The target is a response regulatory domain-containing protein.

Target sequence: MIQQQTVLIIDDDADDRLFLTEAITDVVPGSRTHSCNSGIEALDLLSKKKIALPDFIFLDLNMPKMNGKECLVELKKLLRQTLTRIIIMSTSDMKRDIDDALKLGAHLFLTKPGTYTELCNHVKKIFYCNPAPLSFDLK

Starting minibinder sequence: GIDISEENEKEDIEQYLSEEALLKRLEELGYSREEFIEELKEKRDQAKELIDNQPPYRAIYIAAYNAYDKVIKELQ

A model of the two together, with the target as the first chain:
């Protein structure tokens, strides 16, 4: 049984945001998914607490204005001492790009899959194989 | 594929479950001290069960178990 999860998607591509939102909704019914088209918008939402603290952030690396690596660094500062997991999404499967992202503080790196079925399988692994017993319920 | 950083997970677990962080959460979550200790024990026991039942995340659940157990002992 999966508790209600809050998810933030940060990607400037509307089709990619919809694709991932649909996959998360299918795999984790009852999740609350928010999306942003930029890192600046995401940091504003989080710093001003306009949304509940996400359990997961899916962050695209290739965005205009504030690139994904810059956004990742700022997110780690903001979310220090939380269990929010930052998942980098990228079309790259290069070891250098993966290693760079993980070294900057990402918890996971997901190379963007080519099919919806493959995306759903990865989302399933991310949500169901997580250390879920770390969160506390509010009284 | 998915590539995971166990080190980032362990660091976040240790910060999240530090005594300072847990004392702050005790006040924020509305638990009494006794209720909070009981909840920590439940989370520790859940982590222990998952150590053997979730092999890809074994090291992460061991870290969680140890962090909970340490703080339970300090709060008692």
């Amino acid at each position: 049984m999966i508790q209600q999860q809050t998810v933030l998607i940060i990607d400037d591509d509307a089709d990619d945001r919809l694709f991932l939102t649909e996959a998360i909704t299918d795999v984790v019914p009852g999740s609350r998914t928010h999306s942003c088209n930029s890192g600046i918008e995401a940091l504003d939402l989080l710093s001003k607490k306009k949304i509940a603290l996400p359990d997961f952030i899916f962050l695209d690396l290739n965005m205009p204005k504030m690139n994904g690596k810059e956004c990742l660094v700022e997110l780690k500062k903001l979310l220090r001492q939380t269990l929010t997991r930052i998942i980098i999404m990228s079309t790259s499967d290069m070891k250098r790009d993966i290693d760079d992202a993980l070294k900057l503080g990402a918890h996971l790196f997901l190379t963007k899959p080519g099919t919806y079925t493959e995306l759903c399988n990865h989302v399933k692994k991310i949500f169901y194989c997580n250390p879920a017993p770390l969160s506390f319920d509010l009284k | 594929g998915i590539d995971i950083s166990e080190e980032n997970e362990k660091e976040d677990i240790e910060q999240y479950l530090s005594e300072e962080a847990l004392l702050k959460r005790l006040e924020e979550l509305g638990y009494s001290r006794e209720e909070f200790i009981e909840e920590l024990k439940e989370k520790r026991d859940q982590a222990k069960e998952l150590i053997d039942n979730q092999p890809p995340y074994r090291a992460i659940y061991i870290a969680a178990y140890n962090a909970y157990d340490k703080v339970i002992k300090e709060l008692q």

All structures here come from modelling, and every effect on binding is predicted from them rather than measured.

## Round 1: Position 17

What does Leu17Arg do in the binder's first helix? It brings a large predicted loss against the starting design, which remains the current lead. Leucine only grazes the target's Leu134, and the variant cannot be placed reliably on the target. So light a contact hardly explains the result; perhaps a charged side chain disturbs the binder's own packing.

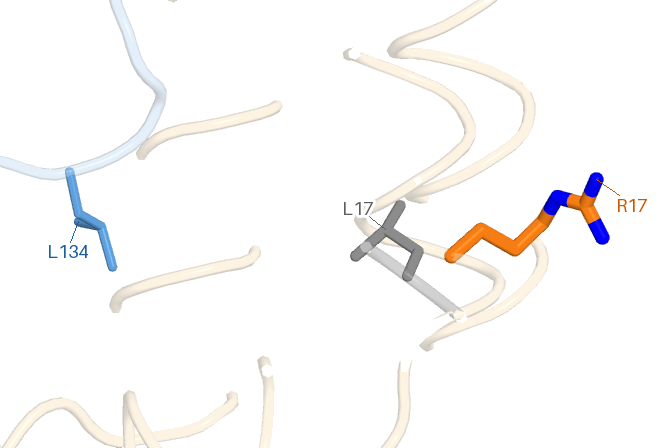
Leu17Arg beside target Leu134, with the old side chain gray, the new one orange and the target's residues blue. These views use one predicted model apiece and draw its polar contacts as dashes; a bond that most other predictions lack is treated as absent in the text.

## Round 2: Positions 30 and 61

How does the binder take Gly30Thr/Tyr61Phe, in a loop and the fourth helix? The predicted effect is negative, and neither mutation is kept. Gly30 brushes the target's Lys139, while Tyr61 rests on target Pro133 and hydrogen-bonds to the backbone of Asn130. Phenylalanine lacks the hydroxyl for that bond and threonine restricts the loop, but without a dependable model of the complex neither can be blamed.

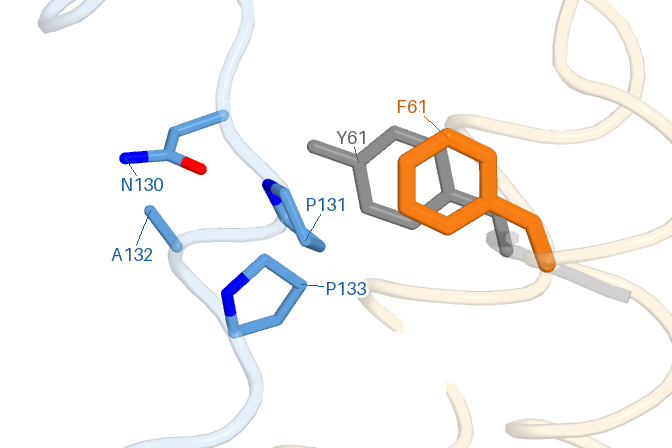
Tyr61Phe, overlaid on the lead's pose, near target Asn130 through Pro133.

## Round 3: Positions 25 and 29

What about Arg25Tyr/Leu29Ile, both in the second helix? This variant is expected to be a weaker binder, so the lead stands. Arg25 hydrogen-bonds to the backbone of target Gln81 and lies against Phe136, while Leu29 touches target Phe136 and Leu138. The new contacts are uncertain, and either change of shape could be responsible.

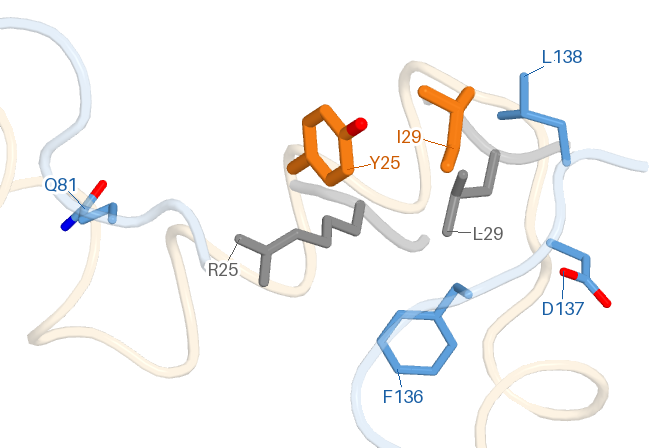
Arg25Tyr/Leu29Ile, overlaid on the lead's pose, with target Gln81, Phe136, Asp137 and Leu138.

## Round 4: Position 17

Where does Leu17Val, which keeps the position hydrophobic, leave the design? It gives a predicted loss, milder than with arginine, and is dropped. The binder's placement is unclear, as is the fate of its faint contact with target Leu134. Valine is shorter and less comfortable in a helix, so hydrophobicity alone may not be enough here.

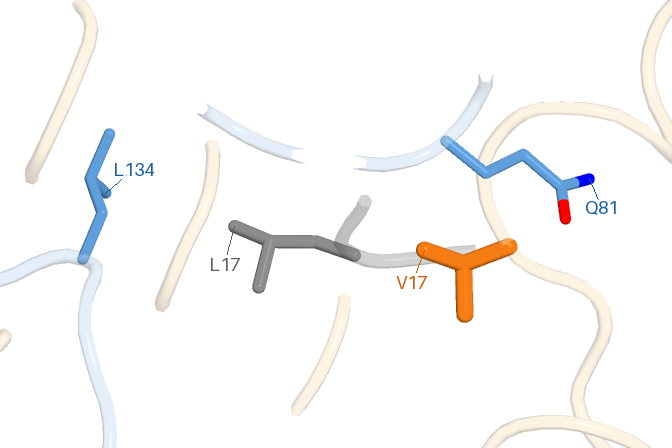
Leu17Val, overlaid on the lead's pose, with target Gln81 and Leu134.

## Round 5: Position 8

What follows from Asn8Glu, early in the first helix? The modelled interface deteriorates sharply, and the lead is unchanged. Asn8 hydrogen-bonds to the target backbone at Leu102 and Ala106 and sits against Gly105. No reliable arrangement emerges for the variant, but glutamate is longer and cannot donate hydrogen bonds as an amide does, which plausibly spoils this fit.

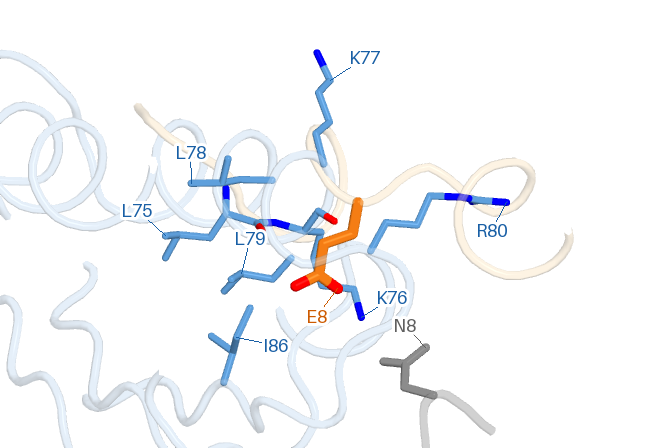
Asn8Glu, overlaid on the lead's pose, with target Leu75 through Arg80 and Ile86.

## Round 6: Positions 9, 22 and 30

How does Glu9Arg/Leu22Met/Gly30Leu fare? It is predicted to be very harmful and is discarded. In the lead, Glu9 of the first helix forms a salt bridge with target Arg85, Leu22 of the second meets target Phe136, and Gly30 skims target Lys139. Setting arginine opposite arginine could cause repulsion, though three mutations and an unresolved complex leave the cause open.

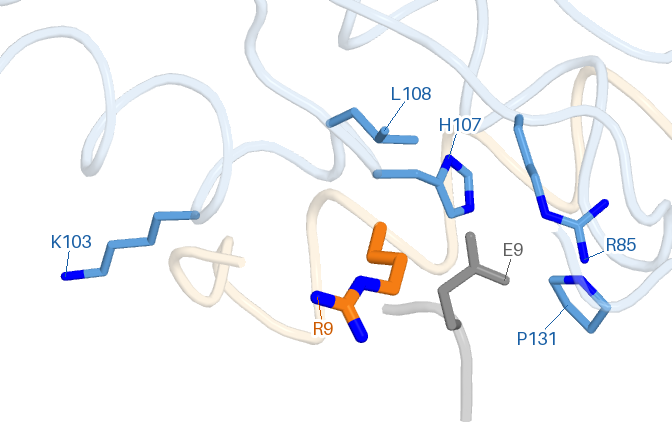
Glu9Arg, overlaid on the lead's pose, with target residues including Arg85 and His107.

## Round 7: Position 30

What happens with Gly30Asn alone? The prediction hardly moves, and the lead keeps its glycine. Asparagine makes no lasting contact where glycine just reached target Lys139. Elsewhere, binder Ala47 meets target Pro133, and binder Gln54 reaches target Tyr128 and Asn130, without net benefit. The loop apparently does not require glycine.

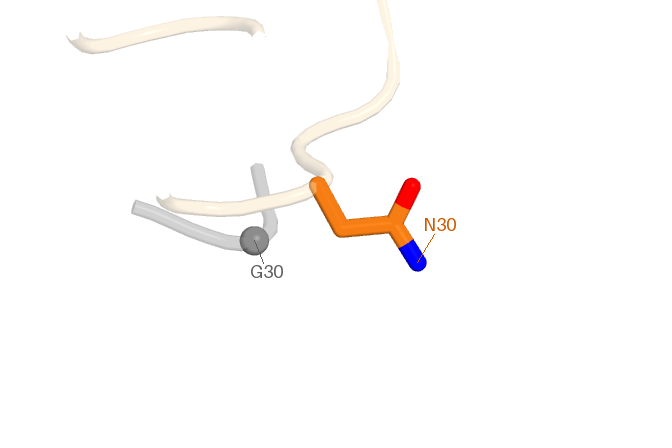
Gly30Asn, with the old binder overlaid on the new pose and no target residue near enough to draw.

## Round 8: Positions 17 and 40

What if one side chain vanishes and another grows, as in Leu17Gly/Leu40Phe? A large predicted loss follows, and both leucines stay. Leu17 lies at the edge of target Leu134, and Leu40, in the third helix, presses against target Phe136. The variant has no trustworthy placement. Glycine may loosen the first helix, consistent with the other losses at 17, but the phenylalanine could contribute.

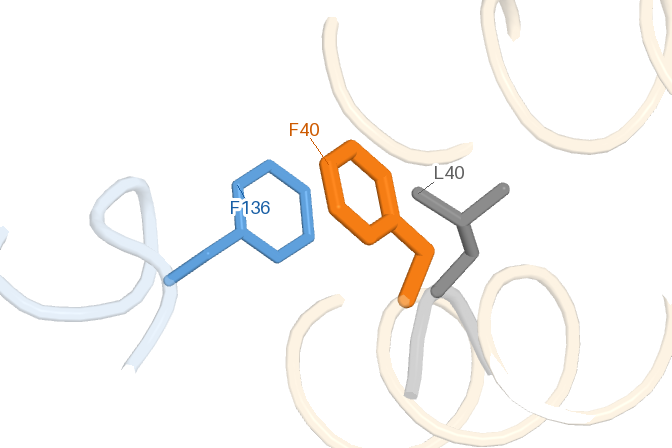
Leu40Phe, overlaid on the lead's pose, beside target Phe136.

## Round 9: Position 64

How does Ala64Pro play out in the fourth helix? It is predicted to be harmful and is not kept. Alanine has only a glancing contact with target Leu134, and the variant's contacts cannot be established. Proline lacks the backbone hydrogen that a helix uses for bonding, so distortion of the binder is a reasonable guess.

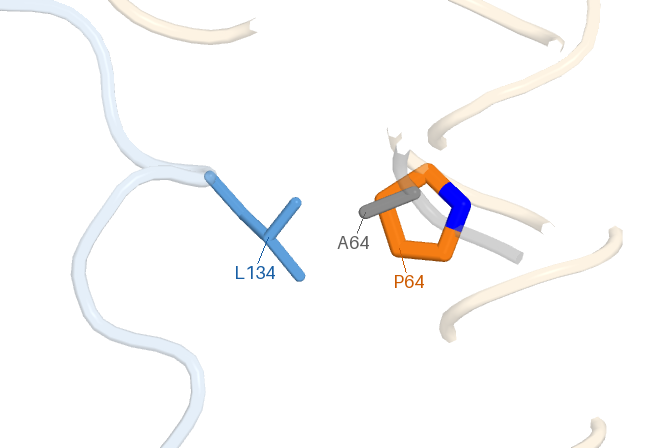
Ala64Pro, overlaid on the lead's pose, beside target Leu134.

## Round 10: Positions 1 and 8

What do the two added acids of Gly1Asp/Asn8Glu bring? The predicted effect is strongly negative, and the lead holds. Gly1 shares a backbone hydrogen bond with target Thr111, and Asn8 bonds to target Leu102 and Ala106; the replacements cannot be located with confidence. Asn8Glu alone already gives a large loss, so little is learned about aspartate.

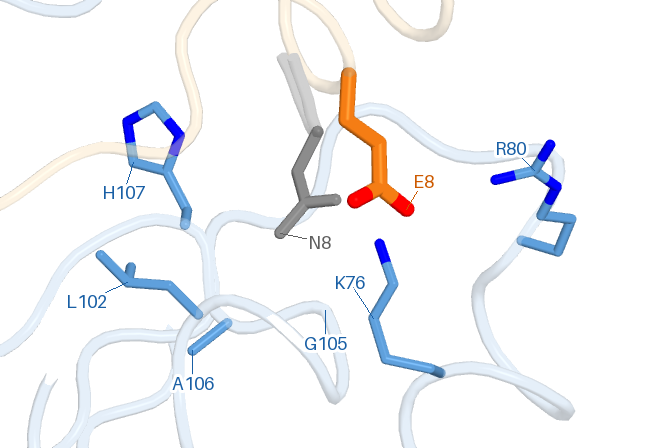
Asn8Glu with target residues including Lys76, Leu102, Gly105 and Ala106.

## Round 11: Positions 8, 30 and 61

And what of Asn8Asp/Gly30Phe/Tyr61Gln? The variant is expected to be a much weaker binder and is set aside, with no clear binding arrangement. Aspartate matches asparagine's size but lacks its donor group, which may cost the bonds to target Leu102 and Ala106. The changes near target Lys139 and Pro133 could matter too.

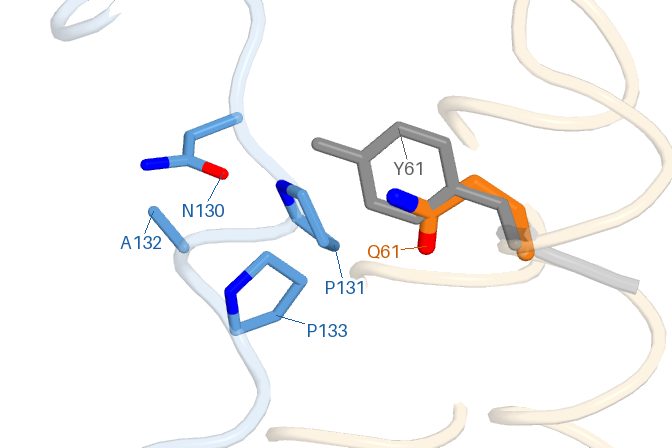
Tyr61Gln, overlaid on the lead's pose, near target Asn130 through Pro133.

## Round 12: Positions 3, 9 and 25

What comes of Asp3Tyr/Glu9Gln/Arg25Tyr? The modelled interface improves, and this becomes the current lead. In the binder's short strand, Tyr3 keeps aspartate's contact with target Ile98 and its backbone bond to Phe109, and now also leans against Phe109. An aromatic ring plausibly suits that hydrophobic patch better than an acid, although no mutation is isolated here.

Gln9 gives up the salt bridge to target Arg85 but stays on His107, and Tyr25 loses the bond to target Gln81 but stays on Phe136. Binder Gln54 and Tyr57 gain hydrogen bonds to the target backbone at Asn130 and Ile126, respectively.

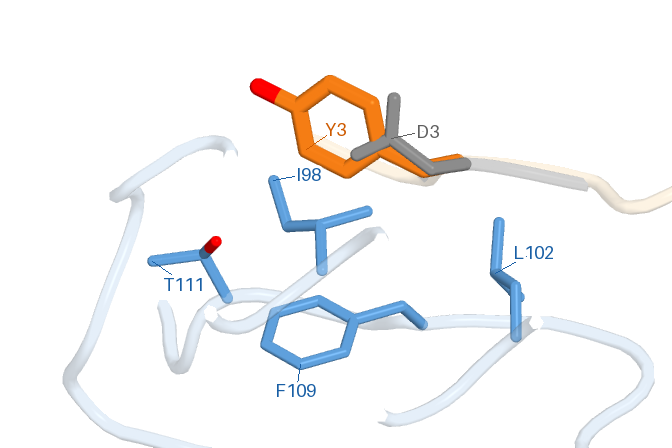
Asp3Tyr with target Ile98, Leu102, Phe109 and Thr111.

## Round 13: Position 56

What does Pro56Leu do in the loop before the fourth helix? It yields a large predicted gain and joins the current lead. Proline scarcely reaches target Lys125, whereas leucine settles against both Lys125 and Ile126. Binder Pro55 also picks up target Tyr128, while binder Phe36 loses target Phe136. This single mutation earns the credit, probably because its longer side chain covers nonpolar surface on the target helix.

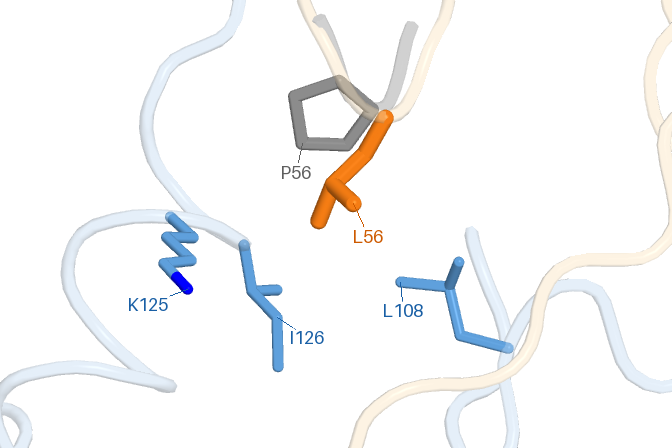
Pro56Leu with target Leu108, Lys125 and Ile126.

## Round 14: Position 61

How does the current lead respond to Tyr61Leu? The mutation is predicted to be harmless but no help, so tyrosine stays. Leucine loses the hydrogen bond to target Asn130 and most of the contact with Pro133. Other contacts shift both ways: binder Leu29 gains a backbone bond to target Lys139, for example, while binder Ile60 leaves target Leu134. The tyrosine's bond seems dispensable in this design.

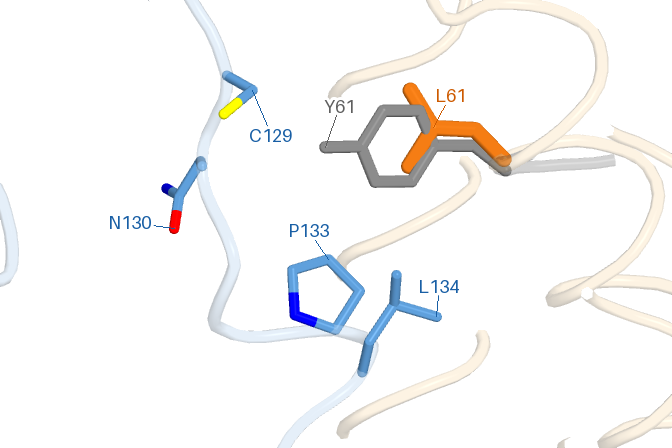
Tyr61Leu with target Cys129, Asn130, Pro133 and Leu134.

## Round 15: Position 29

What does a ring in the second helix, Leu29Phe, change? The predicted effect is neutral, and leucine is retained. Phenylalanine keeps the contacts with target Phe136 and Leu138, adds Asp137, and forms a backbone bond with Lys139. Extra contacts do not always translate into a predicted gain.

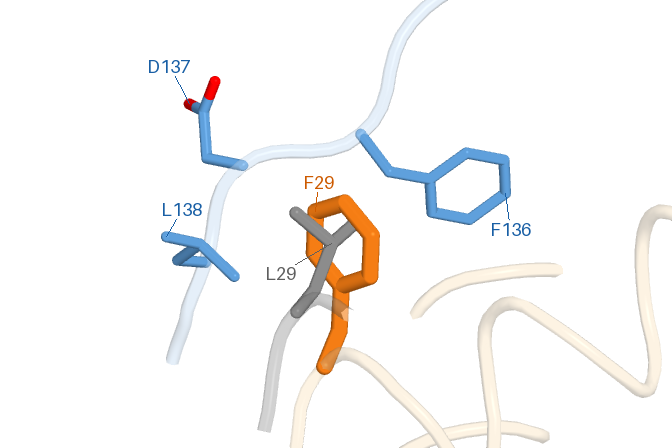
Leu29Phe with target Phe136, Asp137 and Leu138.

## Round 16: Positions 1, 5 and 25

Where does Gly1Leu/Ser5Leu/Tyr25Val take the design? The modelled interface deteriorates badly, and the lead is unchanged. Gly1 and Ser5 flank the binder's strand with backbone bonds to target Thr111 and His107, and Tyr25 lies on target Phe136. The variant docks differently, with none of the new residues in steady contact. Bulk at the strand's ends may upset its pairing, though valine could share the blame.

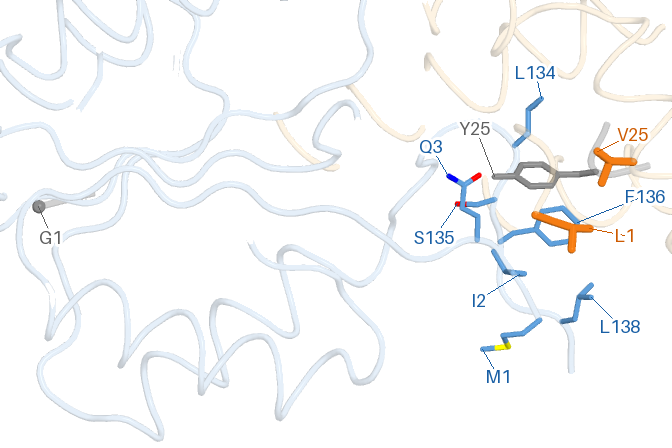
Gly1Leu/Tyr25Val, with the old binder overlaid on the new pose and target residues including Met1, Ile2, Leu134 and Phe136.

## Round 17: Positions 15 and 25

What about Gln15Glu/Tyr25Met, in the first and second helices? The pair is predicted to be helpful and enters the current lead. Gln15 only skims target Arg80 and Gln81, but glutamate forms a salt bridge with Arg80 and rests against Gln81. Methionine keeps tyrosine's contact with target Phe136, binder Phe36 returns to that ring, and binder Leu29 gains a backbone bond to target Lys139. The charge pair is an appealing explanation, but its share cannot be separated from methionine's.

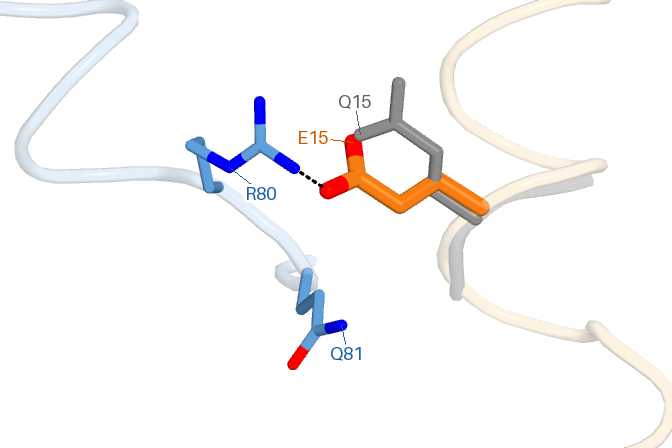
Gln15Glu with target Arg80 and Gln81.

## Round 18: Positions 8 and 15

What if the acid moves along the first helix, through Asn8Glu/Glu15Asn? The result is a predicted loss, and neither mutation is kept. Glu8 forms a salt bridge with target Lys76 and still touches Gly105, but the bonds to Leu102 and Ala106 disappear. Asn15 loses the bridge to target Arg80. The new charge pair apparently cannot repay those losses.

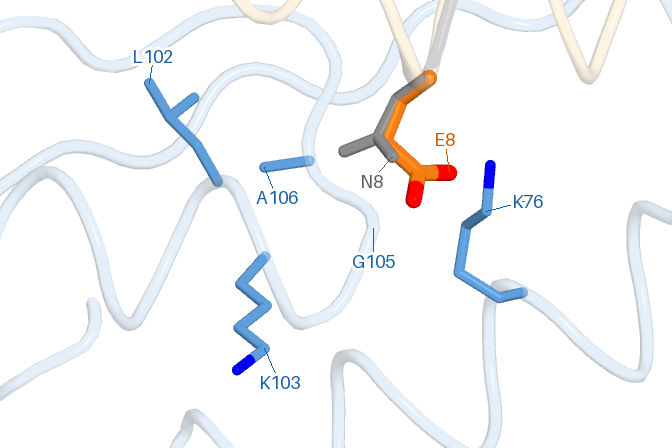
Asn8Glu with target Lys76, Leu102, Lys103, Gly105 and Ala106.

## Round 19: Positions 36 and 40

How does the third helix handle the larger side chains of Phe36Trp/Leu40Phe? Predicted binding is about the same, and the lead stands. Both original residues touch target Phe136. Phe40 still does, Trp36 has no lasting target contact, and binder Leu26 now meets the ring, so the cluster seems to rearrange without benefit.

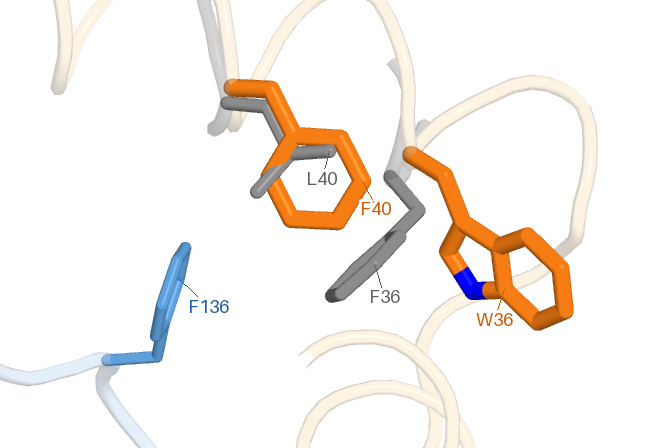
Phe36Trp/Leu40Phe with target Phe136.

## What this target wants

The best design overall comes from round 17 and carries Asp3Tyr/Glu9Gln/Gln15Glu/Arg25Met/Pro56Leu relative to the start. It is expected to be a much stronger binder, and its interface is modelled with confidence.

Final sequence: GIYISEENQKEDIEEYLSEEALLKMLEELGYSREEFIEELKEKRDQAKELIDNQPLYRAIYIAAYNAYDKVIKELQ

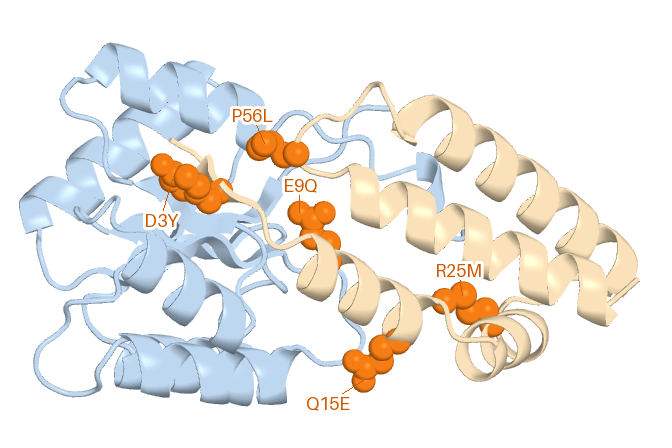
The final complex, with the target pale blue, the binder pale orange and side chains that differ from the start as orange spheres.

The predictions favor a binder whose positions 1, 3 and 5 pair backbone to backbone with target Thr111, Phe109 and His107, followed by an asparagine at 8 bonding to the target backbone at Leu102 and Ala106. The clearest single gain is leucine at binder position 56, against target Lys125 and Ile126. An aromatic residue at 3, over target Ile98 and Phe109, and an acid at 15, facing target Arg80, are also favored, though each is seen only alongside other mutations.

Around target Phe136, the preferred design gathers hydrophobic side chains at binder positions 22, 25, 29, 36 and 40, and enlarging the last three brings no predicted benefit. Asparagine at 30 and leucine at 61 are tolerated. The predictions argue against an acid at binder position 8, replacing Leu17, proline at 64 in the fourth helix and, less certainly, bulky residues at 1 and 5 or a positive charge facing target Arg85.